Biochemist: What is the starting design, and how does it sit?

Structural biologist: It is a nanobody against a PDZ domain-containing protein from Rhabditida.

Biochemist: The target reads: MGDKNGGAPTMDIEIPMEEGEPLGATPNDKLIITKVQGGTIAEGKLRIGDQIIKVNGQSISDQTSFFKALRYAPPLARLTIIRWVLT

The starting nanobody reads: QVQLQESGGGLEQPGGSLRLSCATSGVISDFLFVGWYRQAPGKQRELVATFIRGEPPIYADFVEGRFTISRDNAKNTVYLQMNGLRPEDTAVYYCHALKDGSSSPEENQYWGQGTQVTVSS

The two are predicted to dock like this:
Amino acid sequence: MGDKNGGAPTMDIEIPMEEGEPLGATPNDKLIITKVQGGTIAEGKLRIGDQIIKVNGQSISDQTSFFKALRYAPPLARLTIIRWVLT
Amino acid sequence: QVQLQESGGGLEQPGGSLRLSCATSGVISDFLFVGWYRQAPGKQRELVATFIRGEPPIYADFVEGRFTISRDNAKNTVYLQMNGLRPEDTAVYYCHALKDGSSSPEENQYWGQGTQVTVSS
């Protein structure tokens, strides 16, 4: 079972997404979100500091694999994330 | 194990300035995140500003250009320059750091004890 977690919650965030629709969140090279644009499908769902680890069950570890997986995710991107910053 | 110690809080008037310091026992460039959160009474802790490794610093929208995060790598210290202080900035300010590591934030995430900032007329 999930050994996820000595403390950081891992959670699924579901984002309905049309083909070609931009996510509106910017990951860095470790897939940590550094910006969320207002008015986008990511707003209110992803937060700065979230680290993306899967797209629709597929493990991913870099920006290239993330954006490739995201291209095939429509109509629903289910992102598995670690929410590192617990406020 | 990383220790974080904040200082520089205090009482100010609206429009005033304070400079917060966070001394770290770790090497700042090793952190994925290092920065500042705040918590006002009865509210949830919220991001103020943070460095993310390899990126420009990030600021919460409410900062509105009034605060500047900076660091001195030789002293392993992170700063928050707070200008244009408002009563709604009243809060305990916490230094926060996240080390690069496994998916276990209890082992990789660190918080300081906090420093009180009070802004009142």

Structural biologist: Numbering is sequential along each chain, with no antibody scheme. The binder's CDR1 and CDR2 cover target Asn28, Ile32, Thr34, Ile48 and Gly49. CDR3 reaches target Ala8 and Trp84, while framework Tyr37 and Arg45 meet the target's C-terminal tail. Every structure and outcome here is computed, without experimental confirmation.

Biochemist: In the first trial, does p.Ile52Arg strengthen binding?

Structural biologist: No, predicted binding gets much weaker. Binder Ile52, in CDR2, rests against target Thr34, whereas the arginine variant has no reliable placement. A long, charged side chain may fit poorly against that strand.

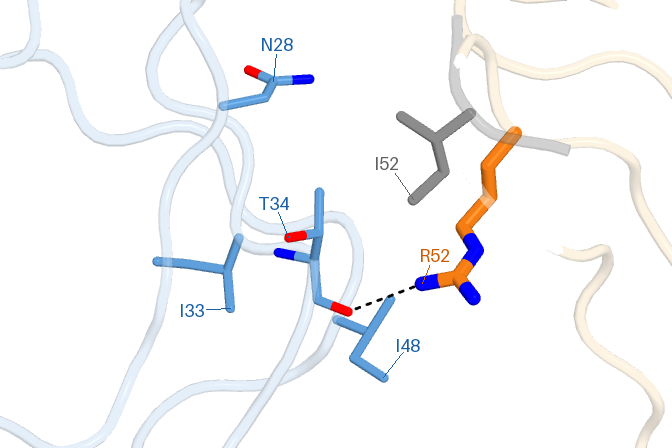
The p.Ile52Arg swap near target Asn28, Thr34 and Ile48, with the old side chain gray, the new one orange and target residues blue. Each close-up shows one of several predicted models, with close polar atoms joined by dashes; the text follows the consensus of the predictions, so the two can differ.

Biochemist: Will the target be bound less tightly after p.Ser103Pro?

Structural biologist: No, much more tightly in the prediction, so this becomes the parent sequence. The CDR3 serine grazes target Ala8 and Trp84, and the proline grazes Gly7 and Ala8. Meanwhile binder Leu32 and Phe33 gain contact with target Trp84. Proline restricts the backbone, so the benefit may come indirectly through loop shape.

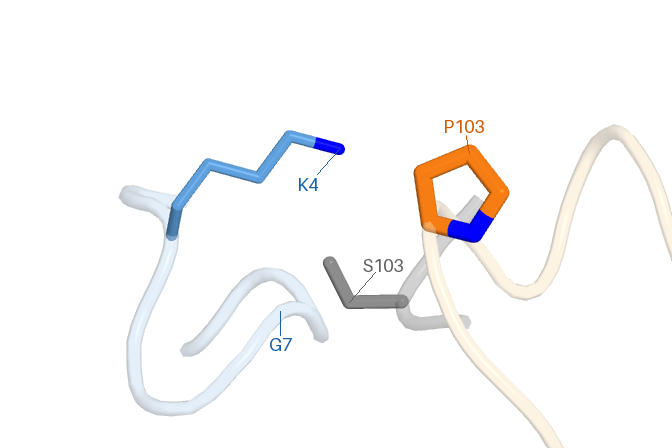
The p.Ser103Pro swap near target Lys4 and Gly7, with the old binder laid onto the new pose.

Biochemist: Does the p.Gln109Arg variant bind more tightly or more loosely than the parent sequence?

Structural biologist: Far more loosely, as modelled. Gln109, in CDR3, lies against target Val85 and Leu86 and hydrogen-bonds to the Leu86 backbone. With arginine, the binder's position becomes uncertain. Glutamine's neutral amide may have a reach and bonding geometry that arginine cannot copy.

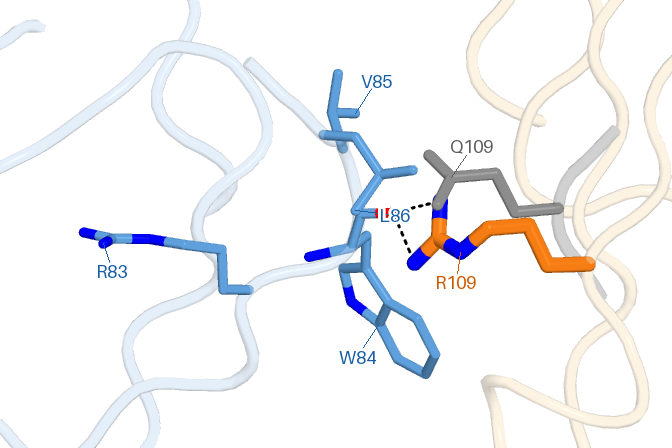
The p.Gln109Arg swap beside target Trp84, Val85 and Leu86.

Biochemist: Is p.Leu32Pro + p.Gln109Leu a poorer binder?

Structural biologist: Yes, a much poorer one is predicted, with no dependable arrangement of the complex. Binder Leu32, in CDR1, had touched target Trp84, and proline could distort that loop. Leucine at 109 cannot make the side-chain hydrogen bond to target Leu86. Either swap could be responsible.

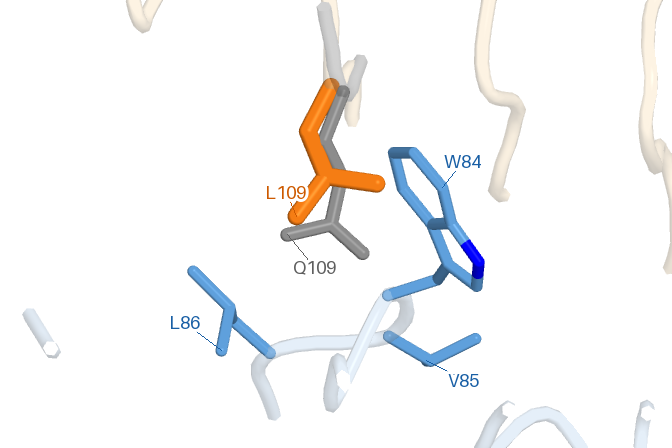
The p.Gln109Leu swap near target Trp84, Val85 and Leu86, with the variant laid onto the earlier pose.

Biochemist: Does p.Gly101Ser + p.Pro103Lys disrupt association?

Structural biologist: No, it is predicted to promote association, and both swaps enter the parent sequence. Position 101 in CDR3 skims target Trp84 before and after, while 103 shifts its light contact from Gly7 and Ala8 to Ala8 and Trp84. Binder Trp111 gains target Val85, and Leu32 loses Trp84. These small changes do not clearly explain the gain, and neither swap can take the credit alone.

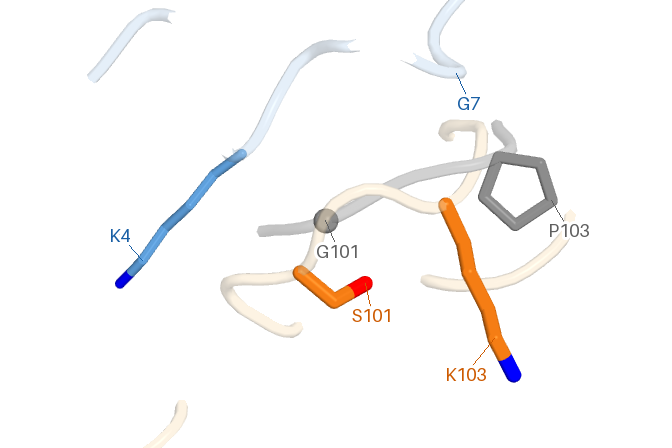
The p.Gly101Ser + p.Pro103Lys swaps near target Lys4 and Gly7.

Biochemist: Would p.Ile58Arg + p.Ser102Leu strengthen binding?

Structural biologist: No, computed binding falls sharply and the binder shifts. Ile58, in CDR2, contacts target Thr34 and Ile48. Arginine keeps Ile48 but approaches target Lys35, a likely source of repulsion. In CDR3, Ser102 brushes target Gly7 and Ala8, whereas leucine meets Lys30. Binder Glu55 also loses its hydrogen bond to target Asn28. The two swaps' effects cannot be separated.

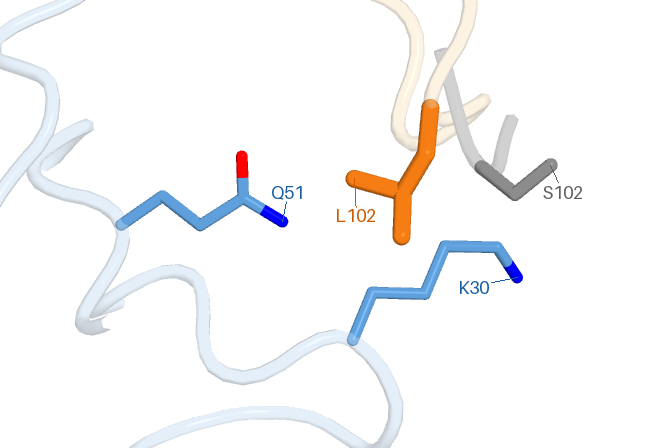
The p.Ser102Leu swap near target Lys30 and Gln51, with the old binder laid onto the new pose.

Biochemist: Is the target held less tightly after p.Glu55Gly + p.Gln109Phe?

Structural biologist: Yes, far less tightly by prediction, and the binder's placement is unresolved. Glu55, in CDR2, hydrogen-bonds to target Asn28 and touches Thr34, though it sits near the like-charged Asp29. Glycine removes that side chain, and phenylalanine removes the amide that bonds to target Leu86. Either loss might matter.

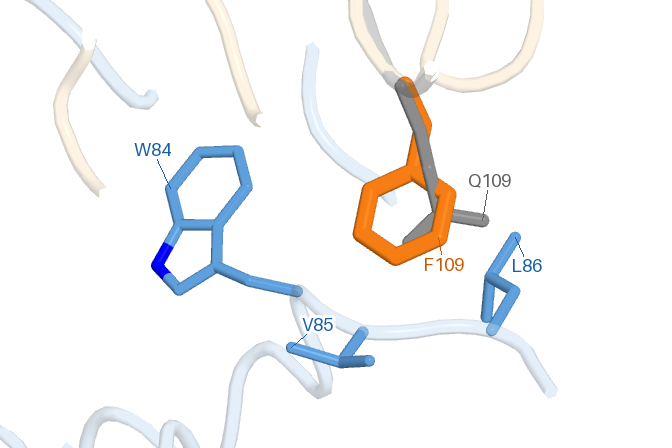
The p.Gln109Phe swap near target Trp84, Val85 and Leu86, with the variant laid onto the earlier pose.

Biochemist: Does p.Leu98Pro + p.Asp100Thr bind more tightly or more loosely?

Structural biologist: Much more loosely in the model. In CDR3, Leu98 leans on target Trp84, while proline only grazes Trp84 and Val85. Asp100 has no steady partner, and threonine reaches Trp84. However, the binder moves, and its Trp111 loses both target Thr87 and a hydrogen bond to the Leu86 backbone. Proline may distort the loop's base, although it is not tested alone.

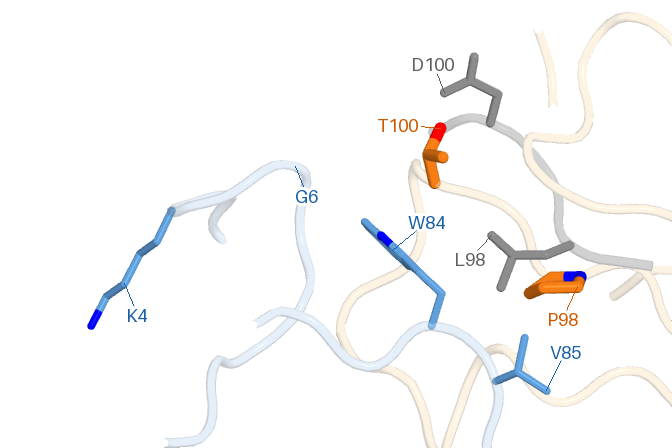
The p.Leu98Pro + p.Asp100Thr swaps near target Lys4, Trp84 and Val85.

Biochemist: Does p.Pro105Phe make a poorer binder?

Structural biologist: Yes, far poorer, according to the prediction. Pro105, in CDR3, nestles among target Pro9, Trp84 and Leu86. Phenylalanine adds Ala8 but gives up Trp84. Binder Glu106 loses target Leu86, and Trp111 loses its Leu86 hydrogen bond and Thr87 contact. The compact proline ring may hold the loop in a shape that suits the tail.

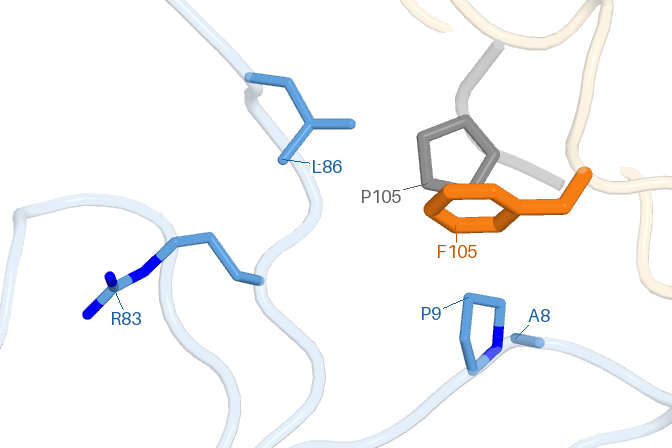
The p.Pro105Phe swap near target Ala8, Pro9 and Leu86, with the old binder laid onto the new pose.

Biochemist: Does p.Ser102Gln + p.Gln109Leu disrupt association?

Structural biologist: Yes, predicted association is severely disrupted, leaving no trustworthy pose. Ser102 had only skimmed target Gly7 and Ala8, whereas Gln109 had bonded to the Leu86 backbone. I suspect the lost bond, but the longer side chain at 102 could contribute.

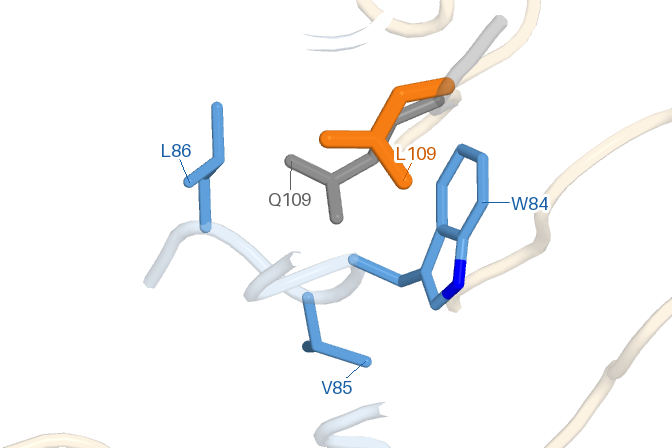
The p.Gln109Leu swap near target Trp84, Val85 and Leu86, with the variant laid onto the earlier pose.

Biochemist: Does p.Phe33Trp strengthen binding?

Structural biologist: No, it is expected to weaken binding greatly. Phe33, in CDR1, sits against target Gly49, Trp84 and Val85. Tryptophan trades Trp84 for Ile48, and binder Gln109 and Trp111 both lose their hydrogen bonds to the target's Leu86 backbone. The larger ring may push the tail out of alignment.

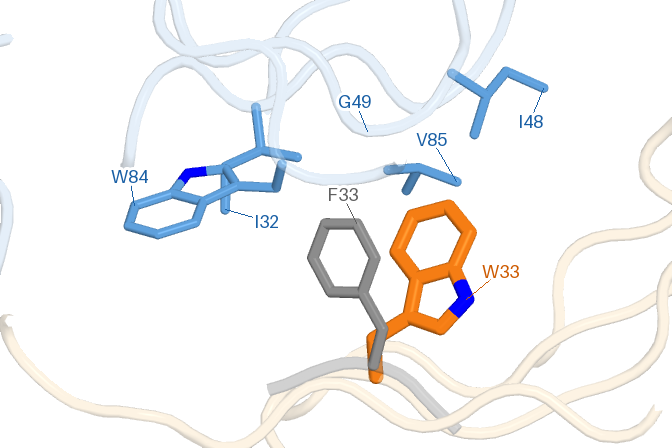
The p.Phe33Trp swap among target Ile48, Gly49, Trp84 and Val85.

Biochemist: Will the target be bound less tightly after p.Glu55Ile + p.Gln109Phe?

Structural biologist: Yes, much less tightly, the prediction says, and the docking is uncertain. Two hydrophobic side chains replace the polar ones that bonded to target Asn28 and Leu86. Since Gln109 changes too, this cannot show whether binder Glu55 is needed.

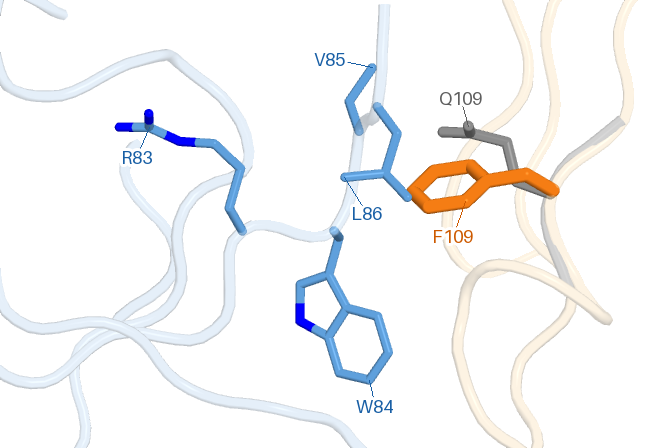
The p.Gln109Phe swap near target Arg83, Val85 and Leu86, with the variant laid onto the earlier pose.

Biochemist: Does p.Pro105Val bind more tightly or more loosely than the parent sequence?

Structural biologist: More loosely, as computed, though the drop is smaller than with phenylalanine. Valine keeps target Pro9, Trp84 and Leu86 and adds Ala8. Yet binder Trp111 loses target Val85 and its bond to Leu86. Both replacements cost that bond, suggesting that proline's backbone constraint matters beyond its own contacts.

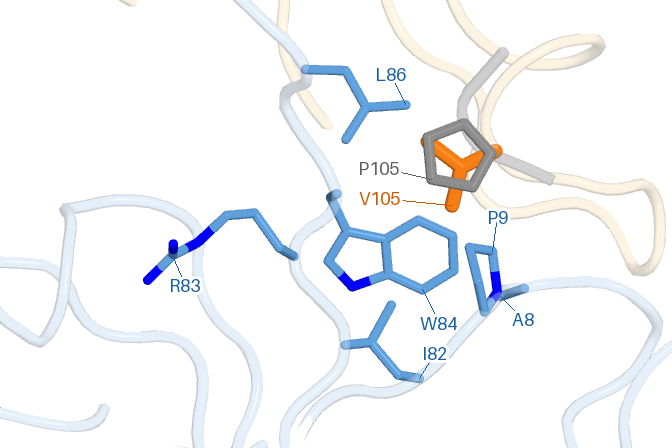
The p.Pro105Val swap among target Ala8, Pro9, Trp84 and Leu86.

Biochemist: Is p.Ile58Leu a poorer binder?

Structural biologist: Yes, it is predicted to be much poorer. Isoleucine spans target Thr34 and Ile48, while leucine keeps only Ile48. Binder Ile52 picks up Thr34, but Arg53 nears the like-charged target Lys30. Binder Glu55 loses its bond to Asn28, Phe33 loses Trp84, and Tyr37 loses Thr87. Even at equal size, side-chain branching seems to affect how the binder seats.

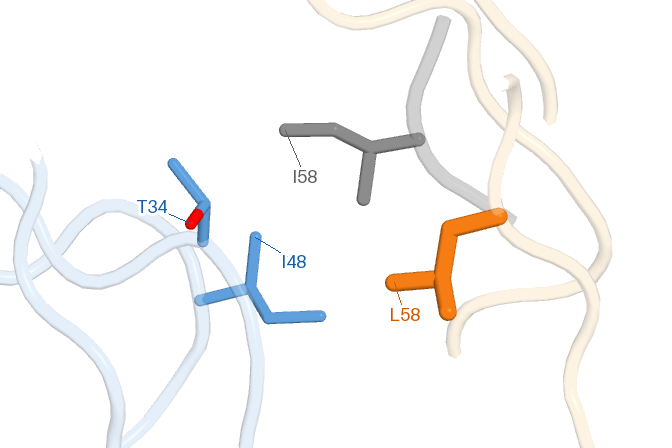
The p.Ile58Leu swap beside target Thr34 and Ile48.

Biochemist: Does p.Leu32Ala disrupt association?

Structural biologist: No, modelled association improves, and the swap joins the parent sequence. Binder Leu32 touches target Ile32 at this stage, whereas alanine contacts target Met1. The smaller side chain may leave room for the target's N-terminus, though such chain ends are often flexible.

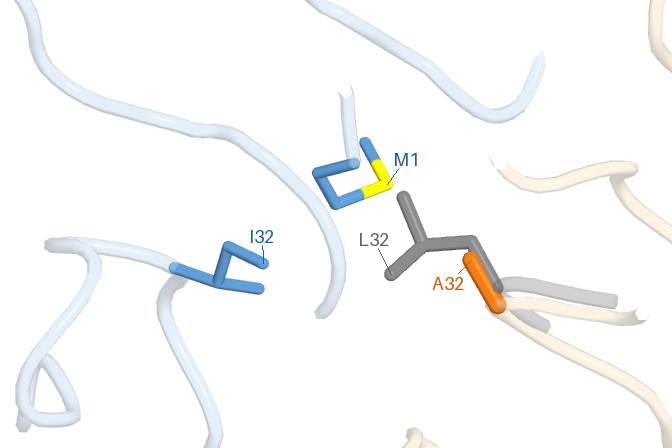
The p.Leu32Ala swap near target Met1 and Ile32.

Biochemist: Can p.Gln109Met strengthen binding?

Structural biologist: No, predicted binding is far weaker, and no convincing pose emerges. Methionine is close to glutamine in size but lacks its amide. This single swap supports the inference that the hydrogen bond to the target's Leu86 backbone matters more than filling the space.

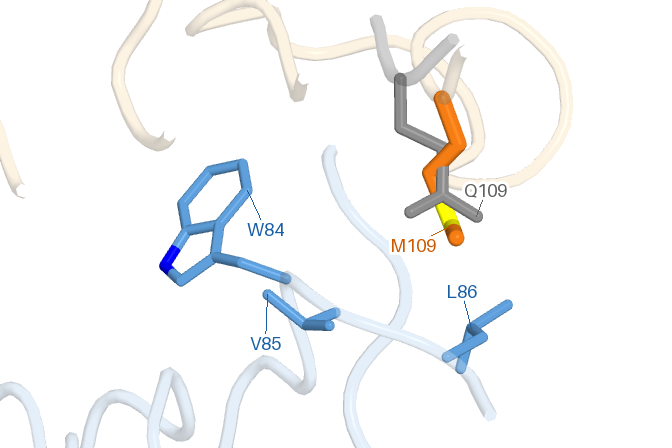
The p.Gln109Met swap beside target Trp84, Val85 and Leu86.

Biochemist: Is the target bound less tightly after p.Ser102Asn?

Structural biologist: No, about equally tightly in the prediction, so serine stays. It brushes target Asn5, Gly7 and Ala8, while asparagine brushes Lys4, Gly7 and Ala8. Either small polar residue seems acceptable at this loose edge.

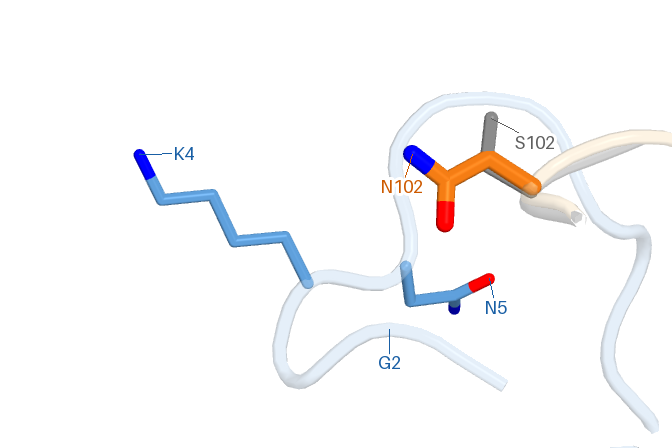
The p.Ser102Asn swap near target Gly2, Lys4 and Asn5.

Biochemist: Does p.Ser101Thr bind more tightly or more loosely?

Structural biologist: Neither; it is expected to bind about as well, and the parent sequence stands. Serine grazes target Gly2 and Trp84. Threonine sits more firmly against Trp84, but binder Tyr37 loses target Thr87, which may offset that gain.

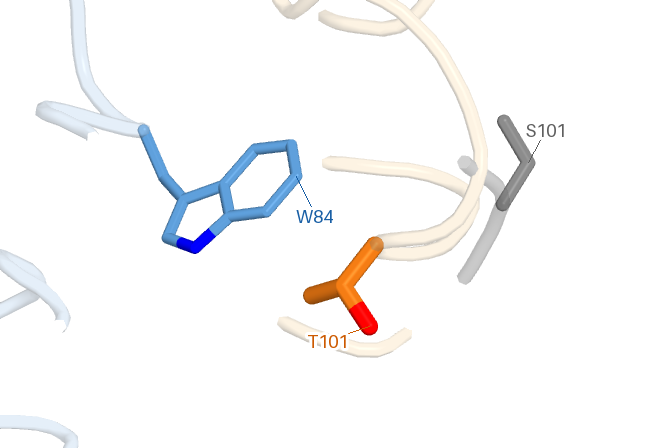
The p.Ser101Thr swap beside target Trp84.

Biochemist: Is p.Lys103Trp a poorer binder?

Structural biologist: Yes, a poorer one by prediction. Both side chains make only glancing contact with target Ala8 and Trp84, so the large ring gains no real packing. Binder Phe33 loses target Ile32, but the local contacts do not explain why.

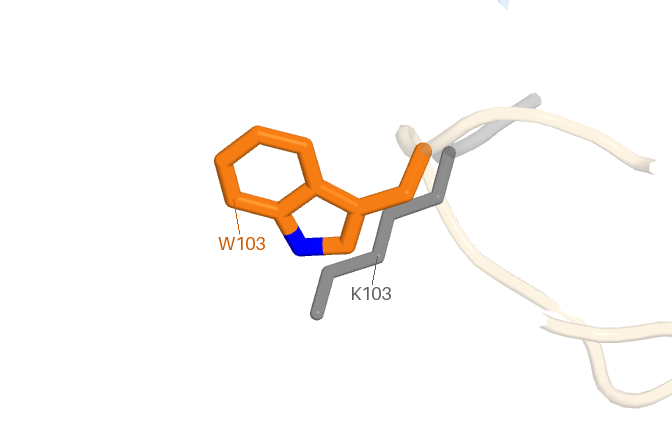
The p.Lys103Trp swap, with no target residue close enough to be drawn.

Biochemist: Which design is best overall?

Structural biologist: The one carrying p.Leu32Ala + p.Gly101Ser + p.Ser103Lys. It is predicted to bind far better than the start, with a confidently modelled interface.

Its sequence is: QVQLQESGGGLEQPGGSLRLSCATSGVISDFAFVGWYRQAPGKQRELVATFIRGEPPIYADFVEGRFTISRDNAKNTVYLQMNGLRPEDTAVYYCHALKDSSKSPEENQYWGQGTQVTVSS

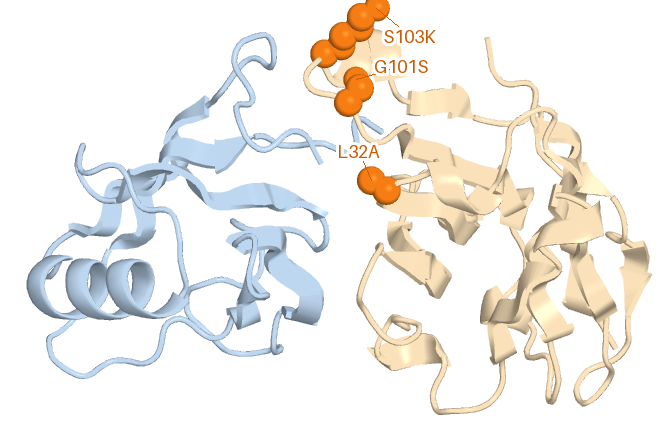
The final complex, with the target pale blue, the binder pale orange and side chains that differ from the start as orange spheres.

Biochemist: So what does this target want from a binder?

Structural biologist: The predictions favor a firm hold on target Trp84 through Thr87. Binder Gln109 and Trp111 hydrogen-bond to the Leu86 backbone, with Tyr37, Leu98 and Pro105 packing around that stretch. They also favor phenylalanine at 33, bridging target Ile32, Gly49, Trp84 and Val85, and isoleucine at 58, spanning Thr34 and Ile48. Binder Glu55 bonds to target Asn28, and Asp61 pairs with Lys35, though neither is tested alone.

The gains come at the edges, with alanine at binder position 32 and serine at 101 together with lysine at 103. Small polar residues suit 101 and 102. The predictions argue against replacing Gln109 or Pro105, putting arginine at 52 or tryptophan at 33 or 103, and even exchanging Ile58 for leucine.